The target was an anti-sigma factor antagonist from Succinatimonas, possibly a single domain of the full protein. Its site combined a helical surface, bearing hydrophobic and polar side chains, with neighbouring loops. The binder was an antibody Fv.

Target sequence: MKITPENFEKYTILTVEGRVDATTAETFYTQTAEFLEKDNKPLLLDFSNLEYISSAGLRSVLKIAKNCQTKHLFFACFALQKPVADVFKFSGFNTIIKIFADKDSAIASLTC

Starting Fv: VH: EVQLVQSGAEVKKPGESLKISCKGSGYTFTDSFLHWVRQAPGQRLEWMGSIIPEYGVAAYNQKFKDRFVFSLDTSVSTAYLQISSLKAEDTAVYYCARDYDDYFDYWGQGTTVTVSS VL: DIQMTQSPSSVSASVGDRVTITCSASQGFSFELNWYQQKPGKAPKLLIYHTSKLQSGVPSRFSGSGSGTDFTLTISSLQPEDFATYYCQYNPAPFATFGGGTKLEIK

The structures and effects described here came from computation, and remain plausible predictions that no measurement has verified. Numbering runs sequentially along each chain rather than following an antibody scheme. Binder residues are marked VH or VL, and unmarked residues belong to the target. Each round was compared with the baseline, the best design up to that point.

## Round 1: VH F33Y

VH Phe33, in CDR-H1, packed against Ser55, Leu58, Arg59 and Phe93. Its substitution by tyrosine was predicted to destabilize the complex. The new ring kept only the Ser55 contact, suggesting that the added hydroxyl fitted poorly into this partly hydrophobic patch.

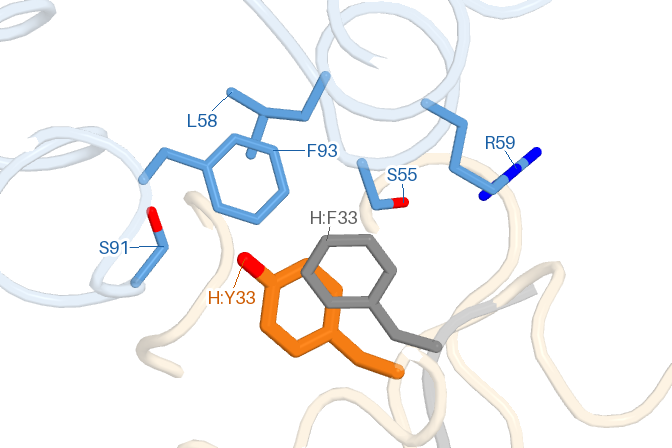
VH F33Y beside Ser55, Leu58, Arg59, Ser91 and Phe93, with the old side chain gray, the new one orange and target residues blue. These views use one predicted model apiece and draw its polar contacts as dashes; the discussion ignores those that don't recur across predictions.

## Round 2: VH D31E

VH Asp31, also in CDR-H1, met Arg59 through packing, a salt bridge and a hydrogen bond from its own backbone. Lengthening it to glutamate left predicted stability about the same. Only the backbone bond survived, so the salt bridge probably contributed little. The baseline was retained.

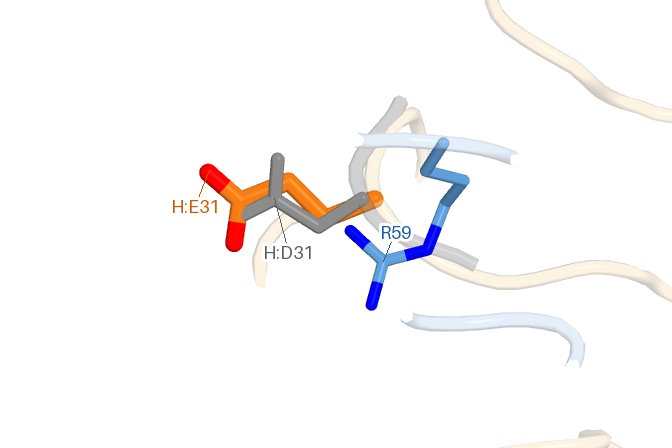
VH D31E with target Arg59.

## Round 3: VH D99H

VH Asp99, in CDR-H3, hydrogen-bonded to Ser55. With histidine in its place, the Fv was far less likely to bind, by the model. No reliable binding arrangement emerged; a bulky ring may have been unable to stand in for the compact carboxylate.

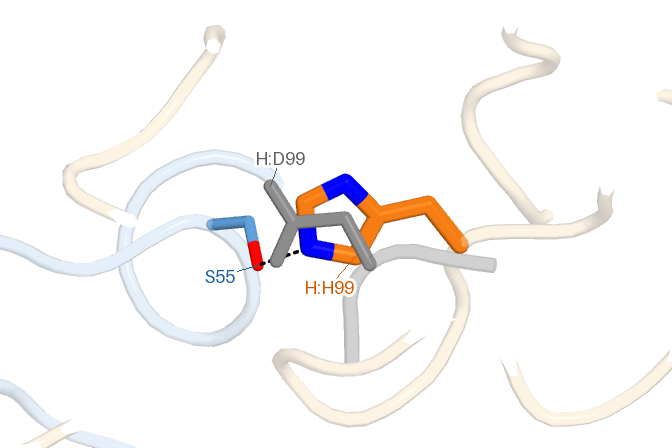
VH D99H with target Ser55.

## Round 4: VH Y55F

VH Tyr55, in CDR-H2, lay against Leu62 and hydrogen-bonded to its backbone. Removing the hydroxyl made no clear difference to predicted binding, and tyrosine stayed. Phenylalanine lost the bond but touched both Leu62 and Ile96, implying that the ring did most of the work.

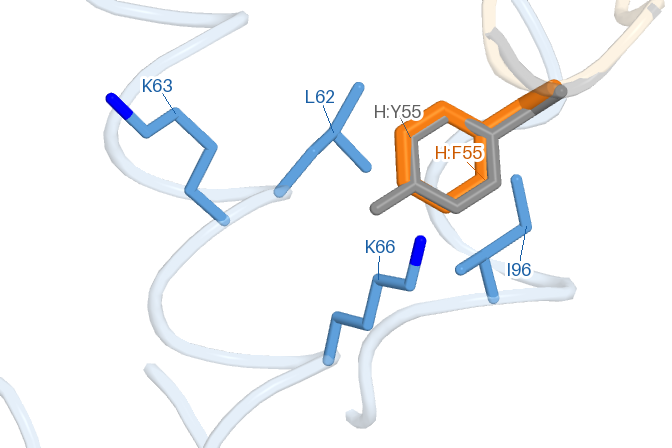
VH Y55F near Leu62, Lys63, Lys66 and Ile96.

## Round 5: VL P94A

VL Pro94, in CDR-L3, rested against Ser91. Alanine here was predicted to stabilize the complex and entered the baseline. It still touched Ser91, while VL Ala93 lost contact with Ser55. These contacts did not explain the gain, though removing proline's backbone constraint may have let the loop settle.

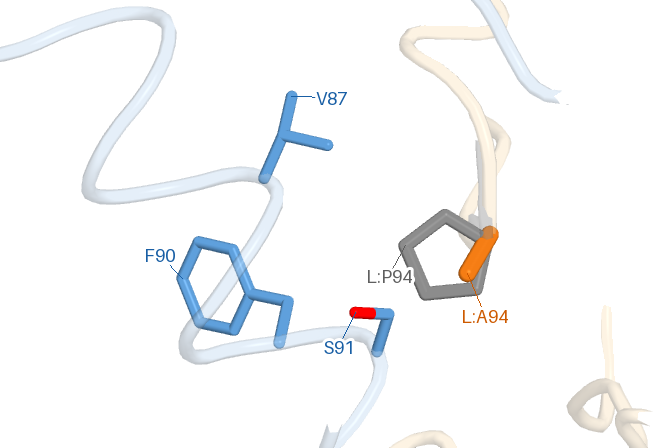
VL P94A near Val87, Phe90 and Ser91.

## Round 6: VH D102Q

VH Asp102, in CDR-H3, packed against Ser54 and hydrogen-bonded to Tyr52 and the Ser55 backbone, while its own backbone also bonded to Ser55. The glutamine substitution was predicted to destabilize the complex severely. The model could not place the Fv with confidence, perhaps because the longer side chain did not fit this close polar network.

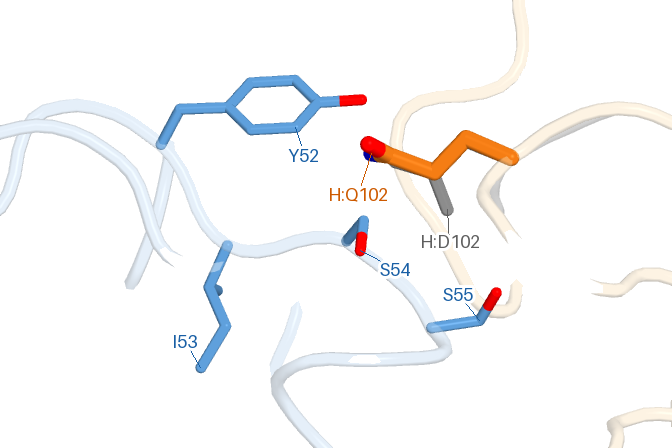
VH D102Q laid onto the earlier design's pose, with Tyr52, Ile53, Ser54 and Ser55.

## Round 7: VH F33L, D101L and D102R

In the baseline, VH Phe33 touched Ser55, Leu58 and Arg59, and VH Asp102 engaged Tyr52, Ser54 and Ser55. VH Asp101, in CDR-H3, lay against Asp21, Ala22 and Ala56 and hydrogen-bonded to Ser54 and the Ala22 backbone. Replacing all three made binding far less likely, by the model. No dependable pose remained. Crowding in CDR-H3 was a plausible cause, but the substitutions' effects could not be separated.

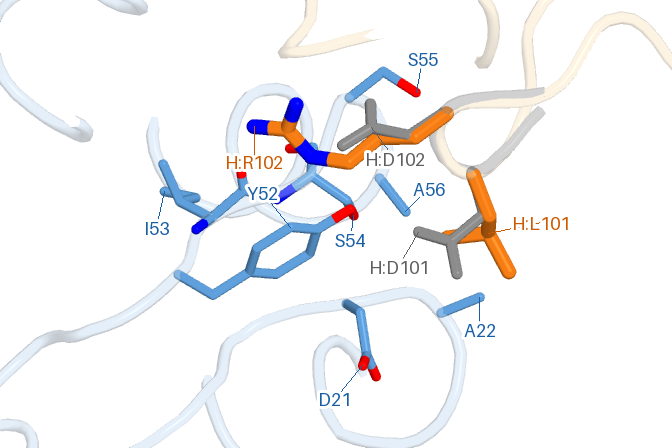
VH D102R and D101L laid onto the earlier design's pose, with Asp21, Ala22, Tyr52, Ile53, Ser54, Ser55 and Ala56.

## Round 8: VH Y55F

This substitution was repeated on the current baseline, where VH Tyr55 contacted Leu62 and Ile96. Predicted stability was essentially unchanged, and the baseline stood. Phenylalanine kept both contacts, although VL Phe31 lost Val87. Either ring apparently suited these aliphatic side chains.

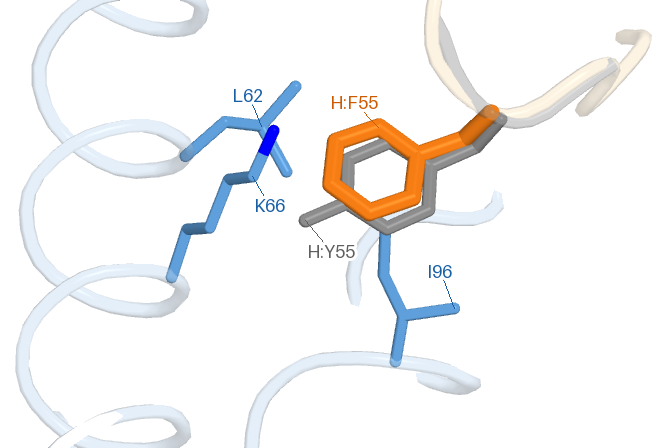
VH Y55F near Leu62, Lys66 and Ile96.

## Round 9: VH D101A

VH Asp101 bonded to Ser54 and Ala22 but sat close to the like charge of Asp21. Trimmed to alanine, it gave a design about as likely to bind, by the model, and was not adopted. VH Ala101 made only a backbone hydrogen bond to Ser55; VL Ala93 reached Ser54, and VH Tyr100 left Ala22. Relief of charge repulsion may have offset the lost bonds.

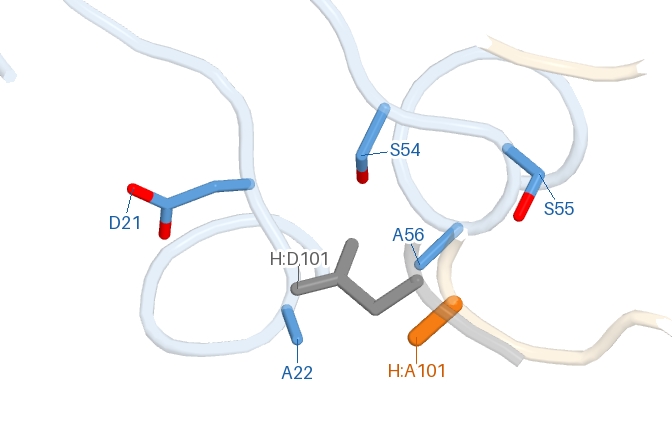
VH D101A near Asp21, Ala22, Ser54, Ser55 and Ala56.

## Round 10: VL A96Y

VL Ala96, in CDR-L3, had no persistent contact with the target. Tyrosine was predicted to stabilize the complex and was carried forward. It made no steady contact either, but VL Ala93 gained Asp86, VL Ala94 gained Val87 and VH Ile52 gained Ile96, while VL Phe31 lost Val87. The ring probably acted indirectly, by supporting the binding loops.

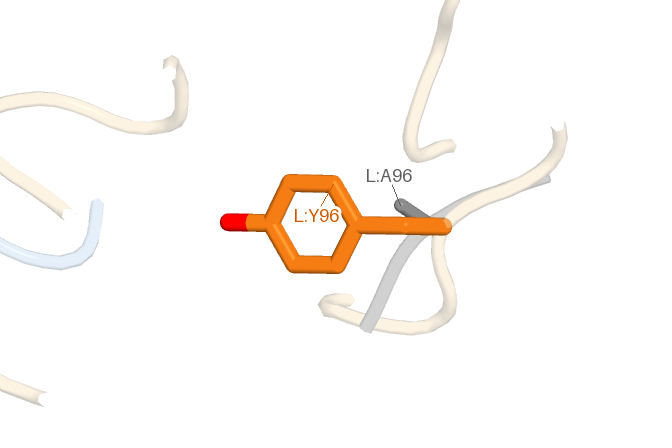
VL A96Y, with no target residue close enough to be drawn.

## Round 11: VH D101K

VH Asp101, still near Asp21, touched Ala22 and Ala56 and bonded to Ser54. Reversing its charge made the Fv less likely to bind, by the model. The pose shifted, and lysine merely grazed Arg59. VH Asp99 gained a salt bridge to Arg59 and VH Trp47 and VH Ala59 reached Phe90, but VH Asp31 lost its Arg59 bond and VH Phe33 left Ser55 and Leu58. Lysine was probably too long for the space.

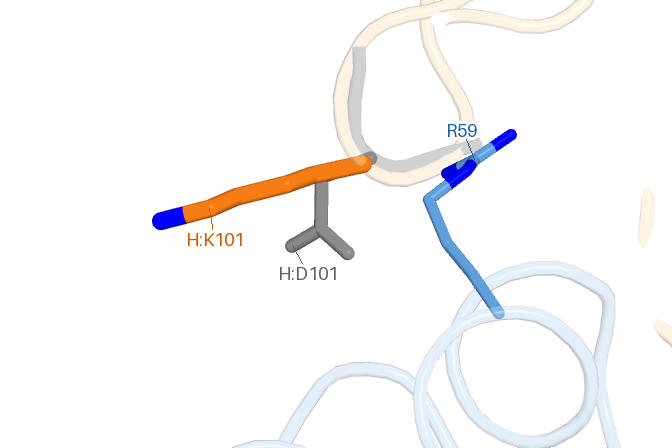
VH D101K with Arg59, the old binder laid onto the new pose.

## Round 12: VH Y100M

VH Tyr100, in CDR-H3, hydrogen-bonded to Arg59 through its backbone. Methionine neither stabilized nor destabilized the modelled complex appreciably, so tyrosine remained. The bond persisted, as expected for a main-chain interaction. VH Asp101 added a bond to the Ala56 backbone, and VL Ala94 touched Phe90.

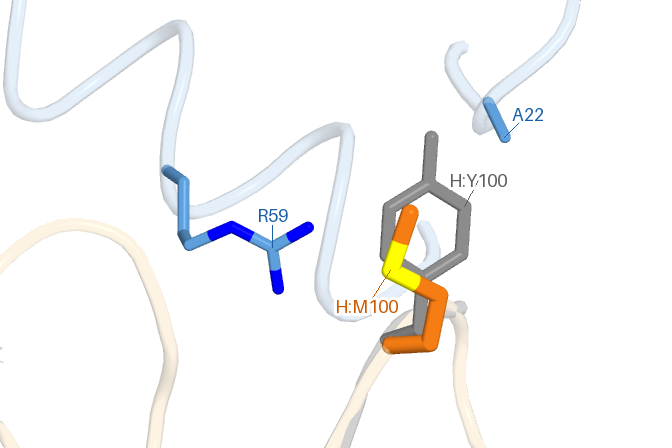
VH Y100M near Ala22 and Arg59.

## Round 13: VH D102S

VH Asp102 bonded to Tyr52 and Ser55 and lay against Ser54. By the model, the serine variant was about equally likely to bind, and the baseline was kept. Serine lost the Tyr52 bond but preserved the Ser54 packing and both backbone-mediated bonds with Ser55. Elsewhere, VL Phe95 gained Phe90, while contacts with Ile96, Arg59 and Asp86 were lost. A short polar side chain seemed sufficient, even without charge.

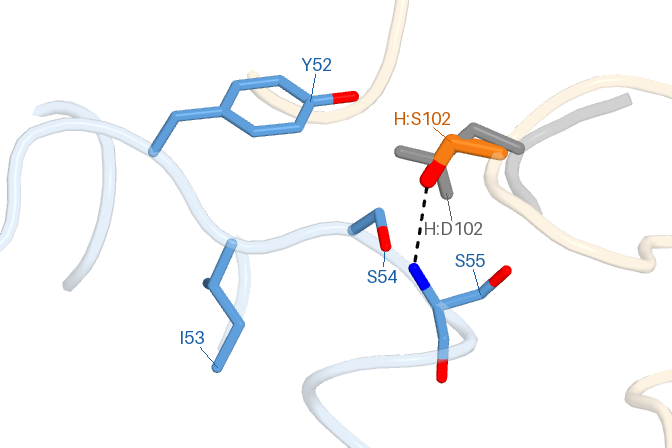
VH D102S near Tyr52, Ile53, Ser54 and Ser55.

## Round 14: VH S32Y with VL S30Y and E32A

VH Ser32, in CDR-H1, only brushed Arg59. In CDR-L1, VL Ser30 had no lasting target contact and VL Glu32 scarcely reached Arg19. Together, the three substitutions were predicted to stabilize the complex and became the baseline. VH Tyr32 packed against Arg59, VL Tyr30 stayed clear of the target, and VL Ala32 lightly touched Tyr52. Aromatic rings pair well with arginine, which may have helped, but no substitution was tested alone.

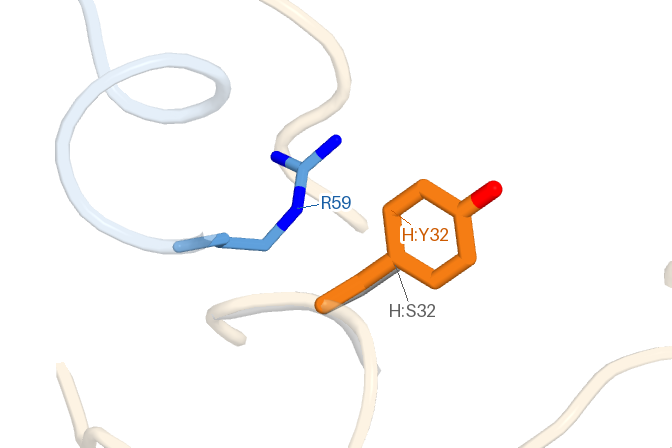
VH S32Y with target Arg59.

## Round 15: VH Y32E and A59W with VL F31V

VH Tyr32 lay against Arg59, VH Ala59 (CDR-H2) against Ser91, and VL Phe31 (CDR-L1) against Tyr52 and Pro83. Changing all three was predicted to destabilize the complex. VH Glu32 formed a salt bridge with Arg59, and VH Trp59 touched Ser91 and joined VH Trp47 and VL Phe95 on Phe90. However, VL Val31 only skimmed Arg19, and CDR-L3 lost Asp86 and Val87. The lost packing may have outweighed the gains, though individual effects were unresolved.

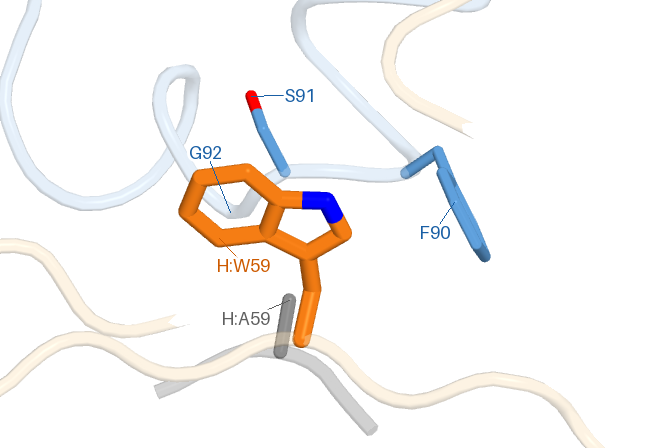
VH A59W near Phe90, Ser91 and Gly92.

## Round 16: VH D101I

VH Asp101 contacted Asp21, Ala22 and Ala56 and bonded to Ser54. An isoleucine there left the Fv less likely to bind, by the model. It touched only Ala22, and the pose moved: VH Trp47 and VH Ala59 met Phe90, while VH Asp102 traded contacts with Tyr52, Ser54 and Ser55 for a bond to the Ala22 backbone. Since alanine was tolerated and lysine was not, bulk was the likely problem.

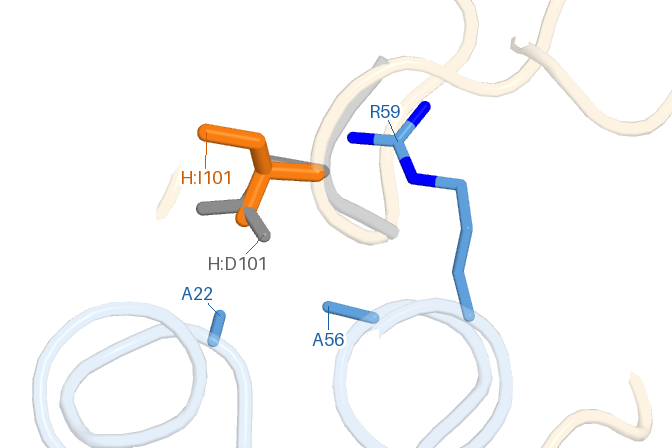
VH D101I with Ala22, Ala56 and Arg59, the old binder laid onto the new pose.

## Round 17: VH D102G

VH Asp102 engaged Tyr52, Ser54 and Ser55. Removing its side chain was predicted to destabilize the complex. Glycine retained just its backbone bond to Ser55, and VH Asp101 drew away from Asp21, while VL Tyr30 reached Tyr52. Unlike serine, glycine offered no side chain to bond with the Ser55 backbone, and it may also have loosened the loop.

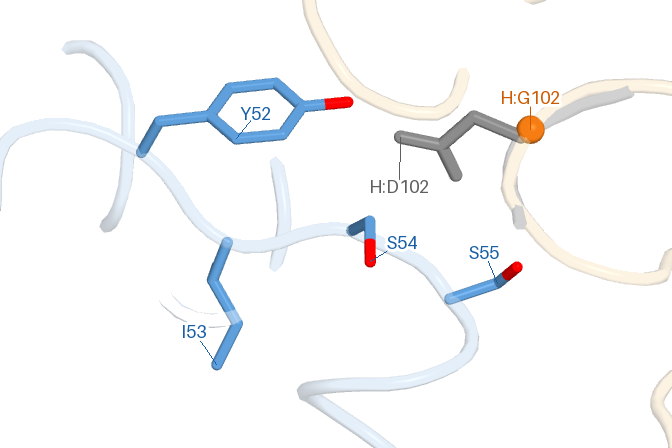
VH D102G near Tyr52, Ile53, Ser54 and Ser55.

The best design overall came from round 14 and carried VH S32Y and VL S30Y, E32A, P94A and A96Y. Its interface was modelled with confidence, and it was predicted to be far more likely to bind than the starting Fv.

Final Fv: VH: EVQLVQSGAEVKKPGESLKISCKGSGYTFTDYFLHWVRQAPGQRLEWMGSIIPEYGVAAYNQKFKDRFVFSLDTSVSTAYLQISSLKAEDTAVYYCARDYDDYFDYWGQGTTVTVSS VL: DIQMTQSPSSVSASVGDRVTITCSASQGFYFALNWYQQKPGKAPKLLIYHTSKLQSGVPSRFSGSGSGTDFTLTISSLQPEDFATYYCQYNPAAFYTFGGGTKLEIK

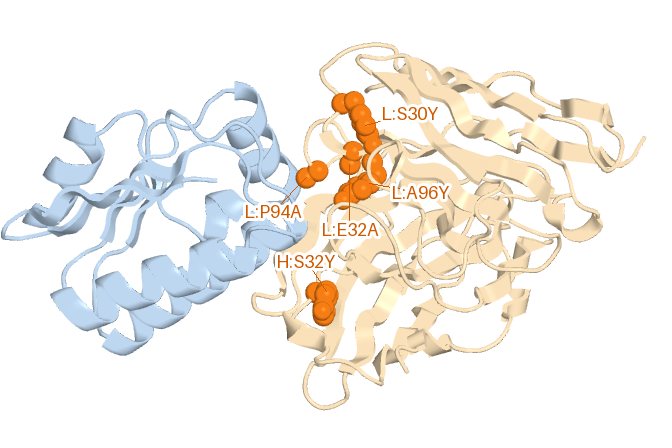
The final complex, with the target pale blue, the binder pale orange and side chains that differ from the start shown as orange spheres.

The predictions favored a binder that met Ser54 and Ser55 with short CDR-H3 side chains: aspartate at VH 99, aspartate or alanine at VH 101, and aspartate or serine at VH 102. Every larger replacement tried at these positions fared worse, as did glycine at VH 102. Around Leu58, Arg59, Leu62 and Ile96, they favored aromatic packing, with phenylalanine rather than tyrosine at VH 33 and either ring at VH 55. Arg59 also took backbone bonds from VH 31 and VH 100, where the side chain mattered little.

Alanine at VL 94, facing Val87 and Ser91, was preferred to proline, and tyrosine at VL 96 helped without steadily touching the target. Tyrosine at VH 32 and phenylalanine at VL 31 were supported only by combined substitutions. The predictions argued against giving up established packing for new salt bridges to Arg59 or extra contact with Phe90.